# Notebook: a nanobody against ribosomal protein uL22

Target, large ribosomal subunit protein uL22 from an unclassified Spirochaetota: MVARAEAKYVRISGRKVNKYGRAVKHLPYKEAKAALNLVTAHGARTLYKVMQSAVSNLMAKSKNIDEDTIKVDSVRVNEGPTLKRWRPRARGRADRIRKRTCHIEVIVSGEEIKK

Starting binder, a nanobody (VHH) of 126 residues: QVQLVESGGGLVQAGGSLRLSCAVSGRTSGLRFVGWFRQAPGKEREFVAGILPLIDAPYVADSAKGRFTISRDNAKNSVYLQMDSLKPEDTALYYCAAILRSRYVYIYKASSYDYWGQGTQVTVSS

In silico complex, binder last:
């Protein structure tokens, strides 16, 4: 049984999120969840939320998913548009700032309980 | 090829502390996980603690929680196991092990680990 979740236009650098994705890819869900909860970085928390959504989608497909068999199959992070913003400065000046965005996809799999 | 060299073992009294070190060398790109296992005489090898080096996320077995701490020094390419409040039951041969592959990984299973050190003896006297 396989499920996915996606977050688009996340205002975080894809590089930062991809680091956490590489670390938890192919881990059991319980171990990936534990690792991402210990890291307080913004990218880790964002990935954690997308992963939880993928697991929720998996459990919506079947009421009998064995949570101990759930694994992180894929974390795909693609660069999104760069947002260009003006930051006001003192005395009427403004600086142009760039905000990177990304798109995050998590695919999980799990097995049904056999009883 | 990856090489793991453990050090820091020895004889210590119950309640004492030791710090084990695992020096990791060779082809370390793609290093997924570094773990510590121990094997007492007549027992199976068991997971003690480990770390995801990319994000420094620690894992500690229930038997060692609150007593053992794992950390990493990226500059020295070394992983440390700080063992406090040692008990005679902690007496074992301690191995450092590493996972380098991008396949599904079960960090608590010794069979998931691709490379092993020779081990360092820890003996805790009562």
């Amino acid at each position: 049984m396989v499920a996915r979740a996606e977050a688009k236009y996340v205002r975080i650098s894809g590089r930062k999120v991809n680091k956490y994705g590489r670390a938890v890819k192919h881990l059991p869900y319980k171990e990936a969840k534990a690792a991402l909860n210990l890291v307080t970085a913004h990218g880790a928390r964002t990935l954690y939320k997308v992963m939880q959504s993928a697991v929720s989608n998996l459990m919506a497909k079947s009421k009998n998913i064995d949570e101990d068999t759930i694994k992180v199959d894929s974390v795909r992070v693609n660069e999104g548009p760069t947002l260009k913003r003006w930051r006001p400065r003192a005395r009427g000046r403004a600086d142009r700032i760039r905000k990177r965005t990304c798109h995050i996809e998590v695919i999980v799999s799990g097995e049904e309980i056999k009883k | 090829q990856v090489q793991l060299v453990e050090s820091g073992g020895g004889l210590v009294q119950a309640g004492g502390s030791l710090r084990l070190s695992c020096a990791v060398s060779g082809r370390t790109s793609g290093l997924r996980f570094v773990g510590w296992f121990r094997q007492a005489p007549g027992k199976e090898r068991e997971f003690v603690a480990g770390i995801l080096p990319l994000i420094d996320a620690p894992y500690v077995a229930d038997s060692a929680k609150g007593r053992f701490t794992i950390s990493r020094d990226n500059a020295k390419n070394s992983v440390y196991l700080q063992m406090d409040s040692l008990k005679p039951e902690d007496t074992a041969l301690y191995y450092c092990a590493a996972i380098l592959r991008s396949r599904y990984v079960y960090i608590y299973k010794a069979s998931s680990y691709d490379y092993w050190g020779q081990g360092t003896q820890v003996t805790v006297s009562s």

uL22 is a protein of the large ribosomal subunit that contacts ribosomal RNA. Nothing here was measured at the bench: the structures and the outcomes alike came from a structure prediction model. Binder residues are numbered sequentially along the chain, not by an antibody scheme.

## The site at the start

The modelled site centred on a target loop, K25 to P28, with helical residues on either side of it (K19 to V24, and E31 to L38) and a strand, K71 to D73, close by. It was rich in positive charge, with greasy spots at A23, L27, A35 and L38.

The binder met it with three loops. In CDR1, the R32 side chain hydrogen-bonded to the backbone of K25. In CDR2, L52 sat against L27, L54 against K19, R22 and A23, I55 against K19, Y20 and A23, A57 against A35, and P58 against L38, while Y59 hydrogen-bonded to the backbone of E31. In CDR3, Y104 lay on H26 and K71 and hydrogen-bonded to D73, V105 paired backbone to backbone with H26, Y106 covered P28 and bonded to K71, and I107 and Y108 rested on E31.

## CDR2 over the helix, CDR3 by the strand

The first design paired L52Y in CDR2 with Y104K in CDR3. Binding verdict, both substitutions in the binder: predicted much worsened. L52 had covered the target's L27, and Y104 had touched H26, K71 and D73. The model could not place the new side chains with confidence, so their contacts are unknown. Lysine at 104 would bring a positive charge near the target's K71, a possible cause, but the pair was not separated. The starting design remained the incumbent.

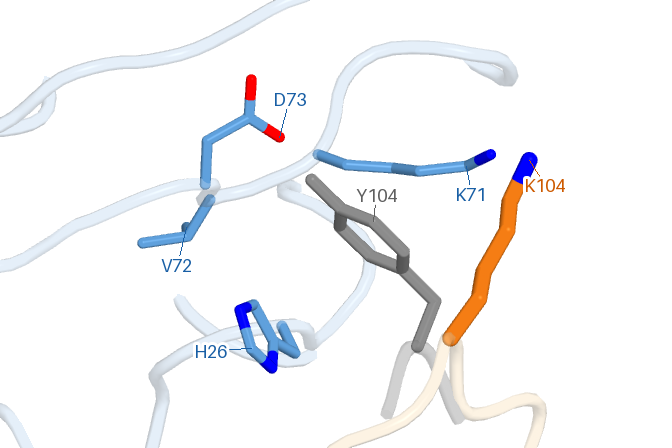
Close-up of Y104K laid onto the earlier design's pose, with the old side chain gray, the new one orange, and target residues H26, K71, V72 and D73 blue. These views use one predicted model apiece and draw its polar contacts as dashes; the text counts only contacts that most of the models share.

Looked at L54F next, a lone substitution in CDR2. Predicted call: strongly reduces binding. L54 had nestled against K19, R22 and A23 of the target, and no trustworthy placement came back for the phenylalanine. Both side chains are hydrophobic, so greasiness alone can't be the issue; the larger, flat ring probably did not fit where leucine had. The incumbent stood.

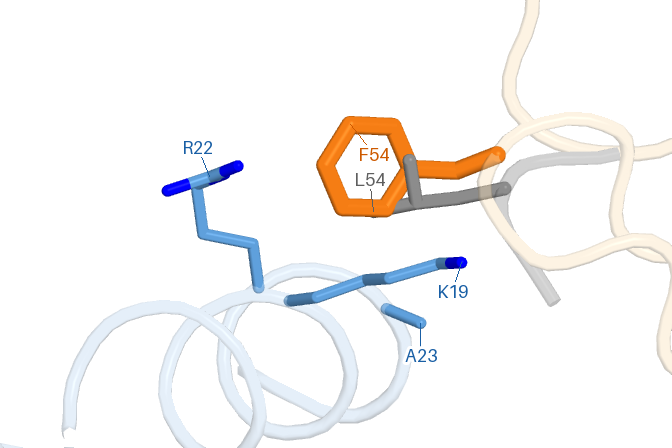
Close-up of L54F, with target residues K19, R22 and A23.

So here's the deal with the L52W, Y104P, I107L variant: it was predicted to bind the target far worse. Three contacts were in play, L52 on L27, Y104 on H26, K71 and D73, and I107 on E31, and none of the replacements was placed reliably. Proline has neither the aromatic ring nor the hydroxyl that tyrosine offered at 104, which may have hurt. Blame can't be divided among the three, and the incumbent was unchanged.

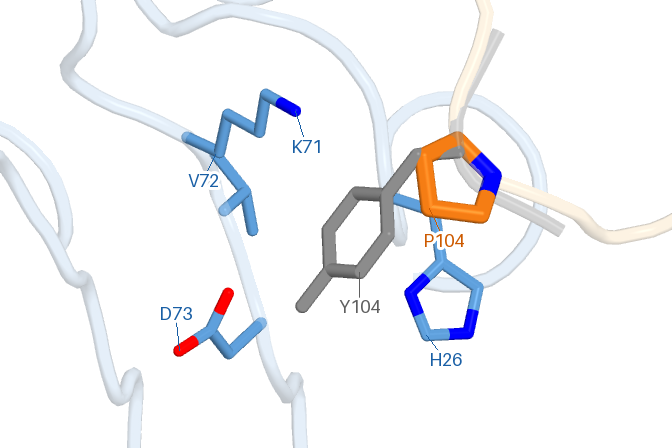
Close-up of Y104P, with target residues H26, K71, V72 and D73.

Carrying L52S, L54N and I55F, the binder was predicted to bind far worse than the incumbent. All three positions lie in CDR2 and had given hydrophobic contacts: L52 to L27, L54 to K19, R22 and A23, and I55 to K19, Y20 and A23. Serine and asparagine are smaller or more polar than leucine, so some greasy cover was likely lost. The model offered no dependable pose to check that against, and the design was dropped.

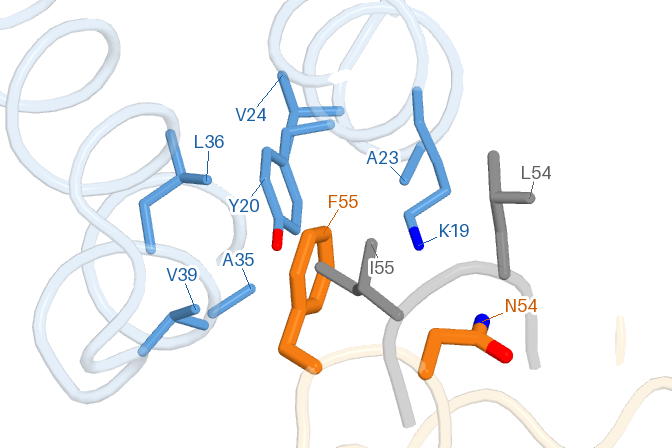
Close-up of I55F and L54N, with target residues K19, Y20, A23, V24, A35, L36 and V39.

## Around the K25–L27 loop

Next came V105K, alone, in CDR3. Binding verdict, V105K in the binder: predicted much worsened. V105 had paired with H26 of the target through backbone atoms only, a bond that lysine could in principle also make. The listed contact therefore does not explain the drop. One guess is that an added positive charge was unwelcome next to K25 and H26, but the new side chain had no confident position. The incumbent kept V105.

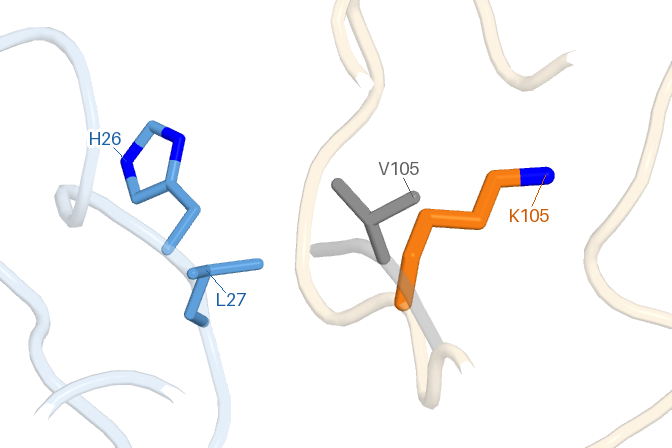
Close-up of V105K, with target residues H26 and L27.

Looked at L52F with I55Y, both in CDR2. Predicted call: strongly reduces binding. L52 had rested on L27, and I55 on K19, Y20 and A23. Both replacements are bulky aromatics, and crowding against the helix is a reasonable suspicion, though the prediction was too uncertain to show where either ring went. Which of the two mattered more is unknown. No change to the incumbent.

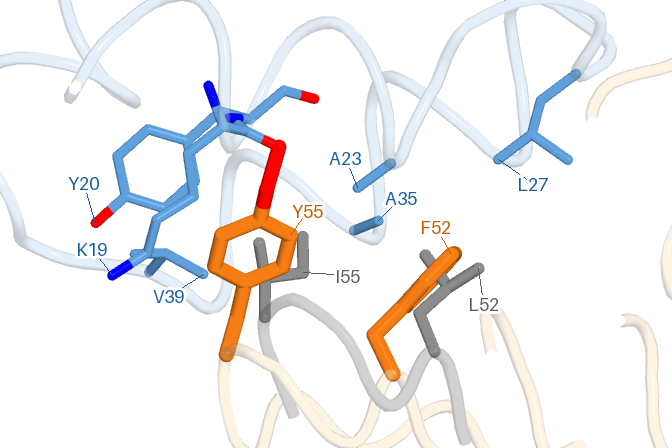
Close-up of I55Y and L52F, with target residues K19, Y20, A23, L27, A35 and V39.

So here's the deal with the R32W variant, a single substitution in CDR1: it was predicted to bind the target far worse. The R32 side chain had hydrogen-bonded to the backbone of the target's K25. Tryptophan is large, mostly hydrophobic and uncharged, so it probably made a poor stand-in for a long, charged, polar chain. Its own contacts could not be read from the model. R32 stayed in the incumbent.

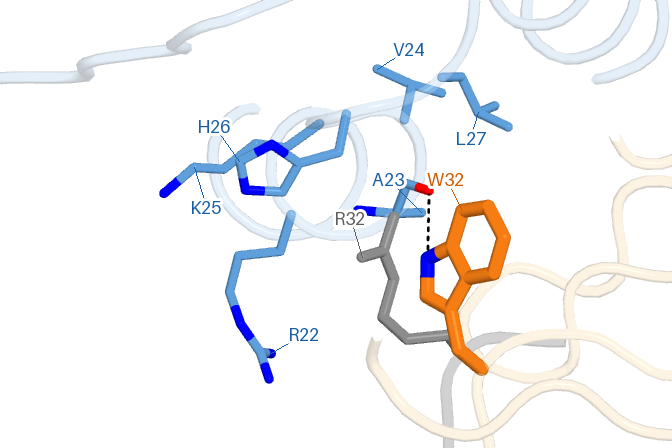
Close-up of R32W, with target residues R22, A23, V24, K25, H26 and L27.

Carrying L52M, the binder was predicted to bind about as well as the incumbent. This time position 52 was changed by itself, and the model gave a clear pose: where L52 had touched L27, M52 touched both L27 and A35. Methionine is hydrophobic and close to leucine in size, which likely explains the tie; the extra contact brought no visible gain. The incumbent kept L52.

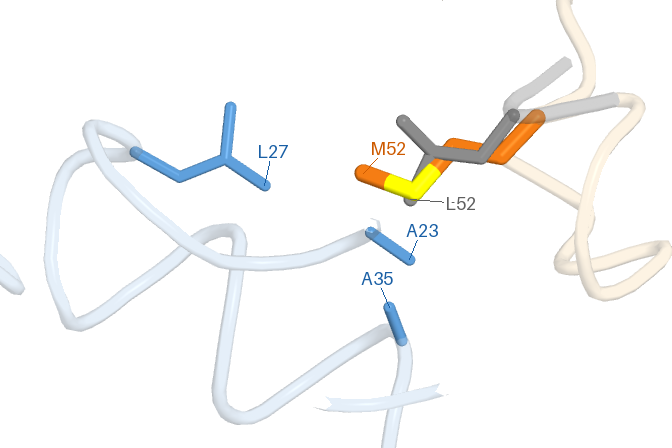
Close-up of L52M, with target residues A23, L27 and A35.

## CDR3 by H26 and D73, then CDR1

The next design combined P58N in CDR2 with R103Y and Y104E in CDR3. Binding verdict, all three in the binder: predicted much worsened. P58 had covered L38, R103 had only grazed H26, and Y104 had met H26, K71 and D73. Glutamate would set a negative charge near the target's D73, which may have counted against it. The model gave no secure pose, and the shares of the three can't be told apart. The incumbent held.

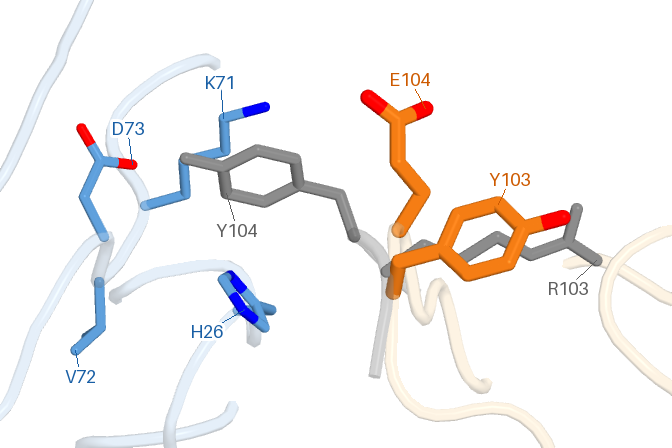
Close-up of Y104E and R103Y, with target residues H26, K71, V72 and D73.

Looked at R32K, back in CDR1 and on its own. Predicted call: strongly enhances binding. The R32 side chain had hydrogen-bonded to the backbone of K25 alone; K32 reached the backbone of R22, A23 and K25. Y104 lost its packing on H26 in the same model. Lysine keeps the positive charge but has a slimmer tip, which may have let it settle among those backbone groups. This design became the incumbent, and K32 was carried forward.

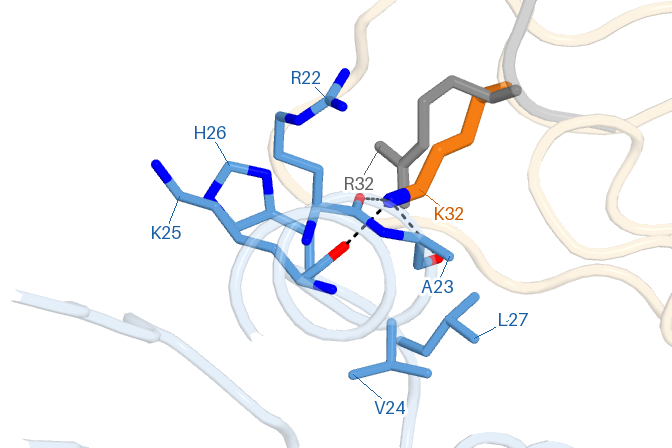
Close-up of R32K, with target residues R22, A23, V24, K25, H26 and L27.

So here's the deal with the S102G, Y104H, I107L variant, all CDR3 and built on K32: it was predicted to bind the target better. Y104 had been resting on K71; H104 packed on H26, K71 and D73, and hydrogen-bonded to D73 and to the backbone of H26. L107 touched L27 as well as E31 and gained a backbone hydrogen bond to E31. On the debit side, G102 lost the backbone bond that S102 had made to H26, and V105 came off L27. Histidine is smaller than tyrosine yet still aromatic and polar, which may suit this spot, but the three changes were not tested apart. All three were carried forward.

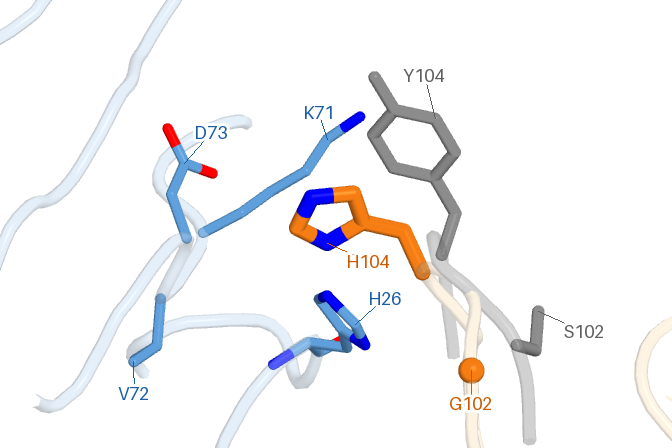
Close-up of Y104H and S102G, with target residues H26, K71, V72 and D73.

## The A35 and R22 contacts, and the edge at E31

Carrying A57V in CDR2 and R101Y in CDR3, the binder was predicted to bind better than the incumbent. V57 packed on A35, just as A57 had. R101 had sat near the target's R22, positive beside positive, and Y101 packed on R22 instead; relief of that repulsion is a likely contributor. There were costs: L52 lost its packing on L27, P58 its packing on L38, and H104 its bond to the H26 backbone. The two changes came together, so neither can claim the gain. Both joined the incumbent.

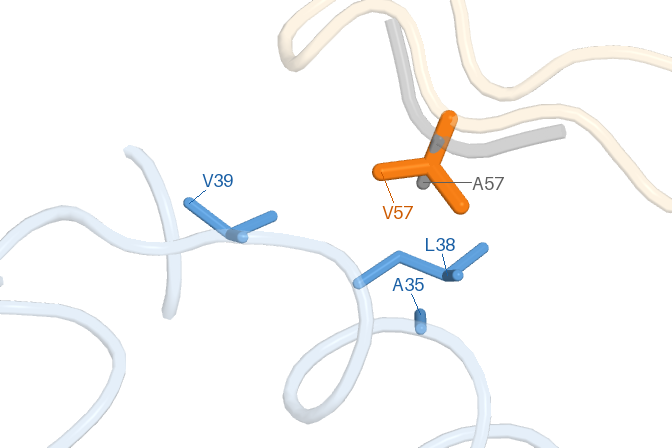
Close-up of A57V, with target residues A35, L38 and V39.

Y59W followed, a single substitution in CDR2. Binding verdict, Y59W in the binder: predicted worsened. The Y59 side chain had hydrogen-bonded to the backbone of E31 and packed on that residue. W59 still packed on E31 and added A34, but the hydrogen bond was gone. The extra aromatic surface apparently did not make up for it. The incumbent kept Y59.

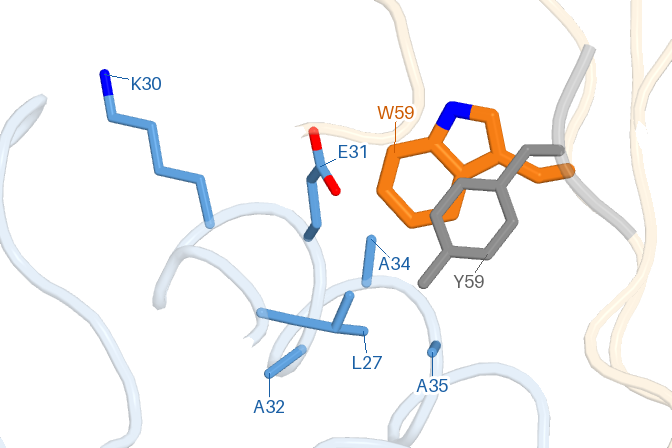
Close-up of Y59W, with target residues L27, K30, E31, A32, A34 and A35.

Looked at I55M, P58W and Y106N together. Predicted call: strongly reduces binding. I55 had packed on K19, Y20 and A23, and Y106 on P28, while P58 now made only a glancing contact with L38. Asparagine at 106 is small and has no ring to lay over a proline, a plausible loss. The new side chains could not be located reliably, and the three effects remain tangled. The incumbent was untouched.

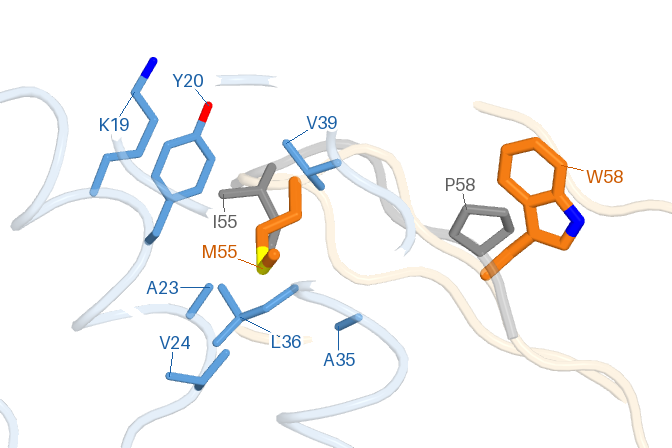
Close-up of I55M and P58W, with target residues K19, Y20, A23, V24, A35, L36 and V39.

So here's the deal with the L52I, L54T, R103I variant: it was predicted to bind the target far worse. L52 had by then only brushed A23, L27 and A35, but L54 still packed on K19, R22 and A23, and R103 made a backbone hydrogen bond to H26. Threonine is shorter and more polar than leucine, so weaker cover at 54 is a fair suspicion. No firm pose was available to test it, and the incumbent stayed.

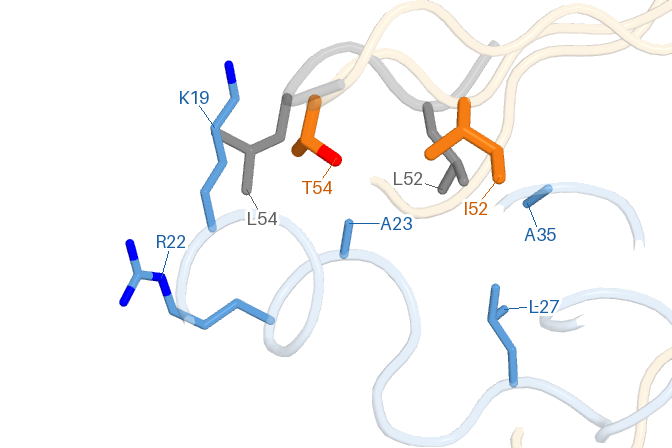
Close-up of L54T and L52I, with target residues K19, R22, A23, L27 and A35.

The best design overall therefore carried R32K, A57V, R101Y, S102G, Y104H and I107L, and was predicted to bind far better than the start.

Final binder: QVQLVESGGGLVQAGGSLRLSCAVSGRTSGLKFVGWFRQAPGKEREFVAGILPLIDVPYVADSAKGRFTISRDNAKNSVYLQMDSLKPEDTALYYCAAILYGRHVYLYKASSYDYWGQGTQVTVSS

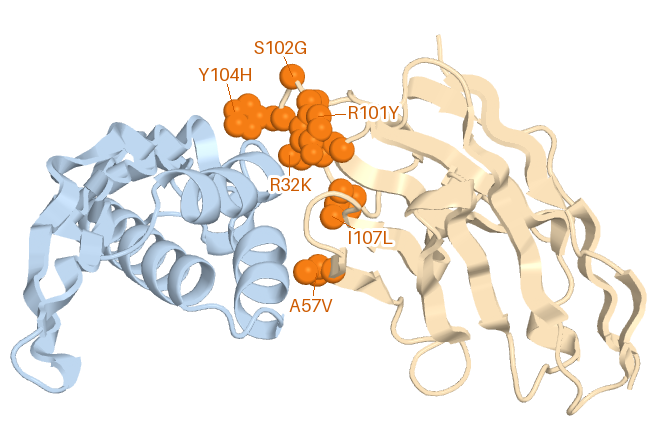
The whole final complex, target pale blue and binder pale orange, with the side chains that differ from the start as orange spheres.

## What this target wants from a binder

The clearest lessons come from substitutions made alone. At 32, the predictions favor lysine, whose side chain bonds to the backbone of the target's R22, A23 and K25; arginine did less well and tryptophan far worse. At 54, they favor leucine against K19, R22 and A23, and disfavor phenylalanine. At 59, they favor tyrosine, which bonds to the E31 backbone, over tryptophan. At 105, valine was far preferred to lysine, for reasons the contacts leave open. At 52, leucine and methionine were interchangeable.

Other positions carry more doubt. Histidine at 104, near H26, K71 and D73, came with a gain, but alongside G102 and L107; lysine, proline and glutamate there appeared only in failing combinations. Leucine at 107 featured in one gain and one failure, so its worth depends on company or is small. Valine at 57 and tyrosine at 101 arrived together, and the case for Y101 rests on removing a positive charge from beside R22. I55 and Y106 kept their contacts in the final model, and their replacements were tried only in groups that failed.

Overall, the predictions favor a long, positively charged side chain reaching the loop's backbone, a snug aliphatic one over the first helix, and a tyrosine at E31. They advise against bulky aromatics at 32 and 54, and caution against placing extra positive charge beside the target's own without a backbone group to receive it.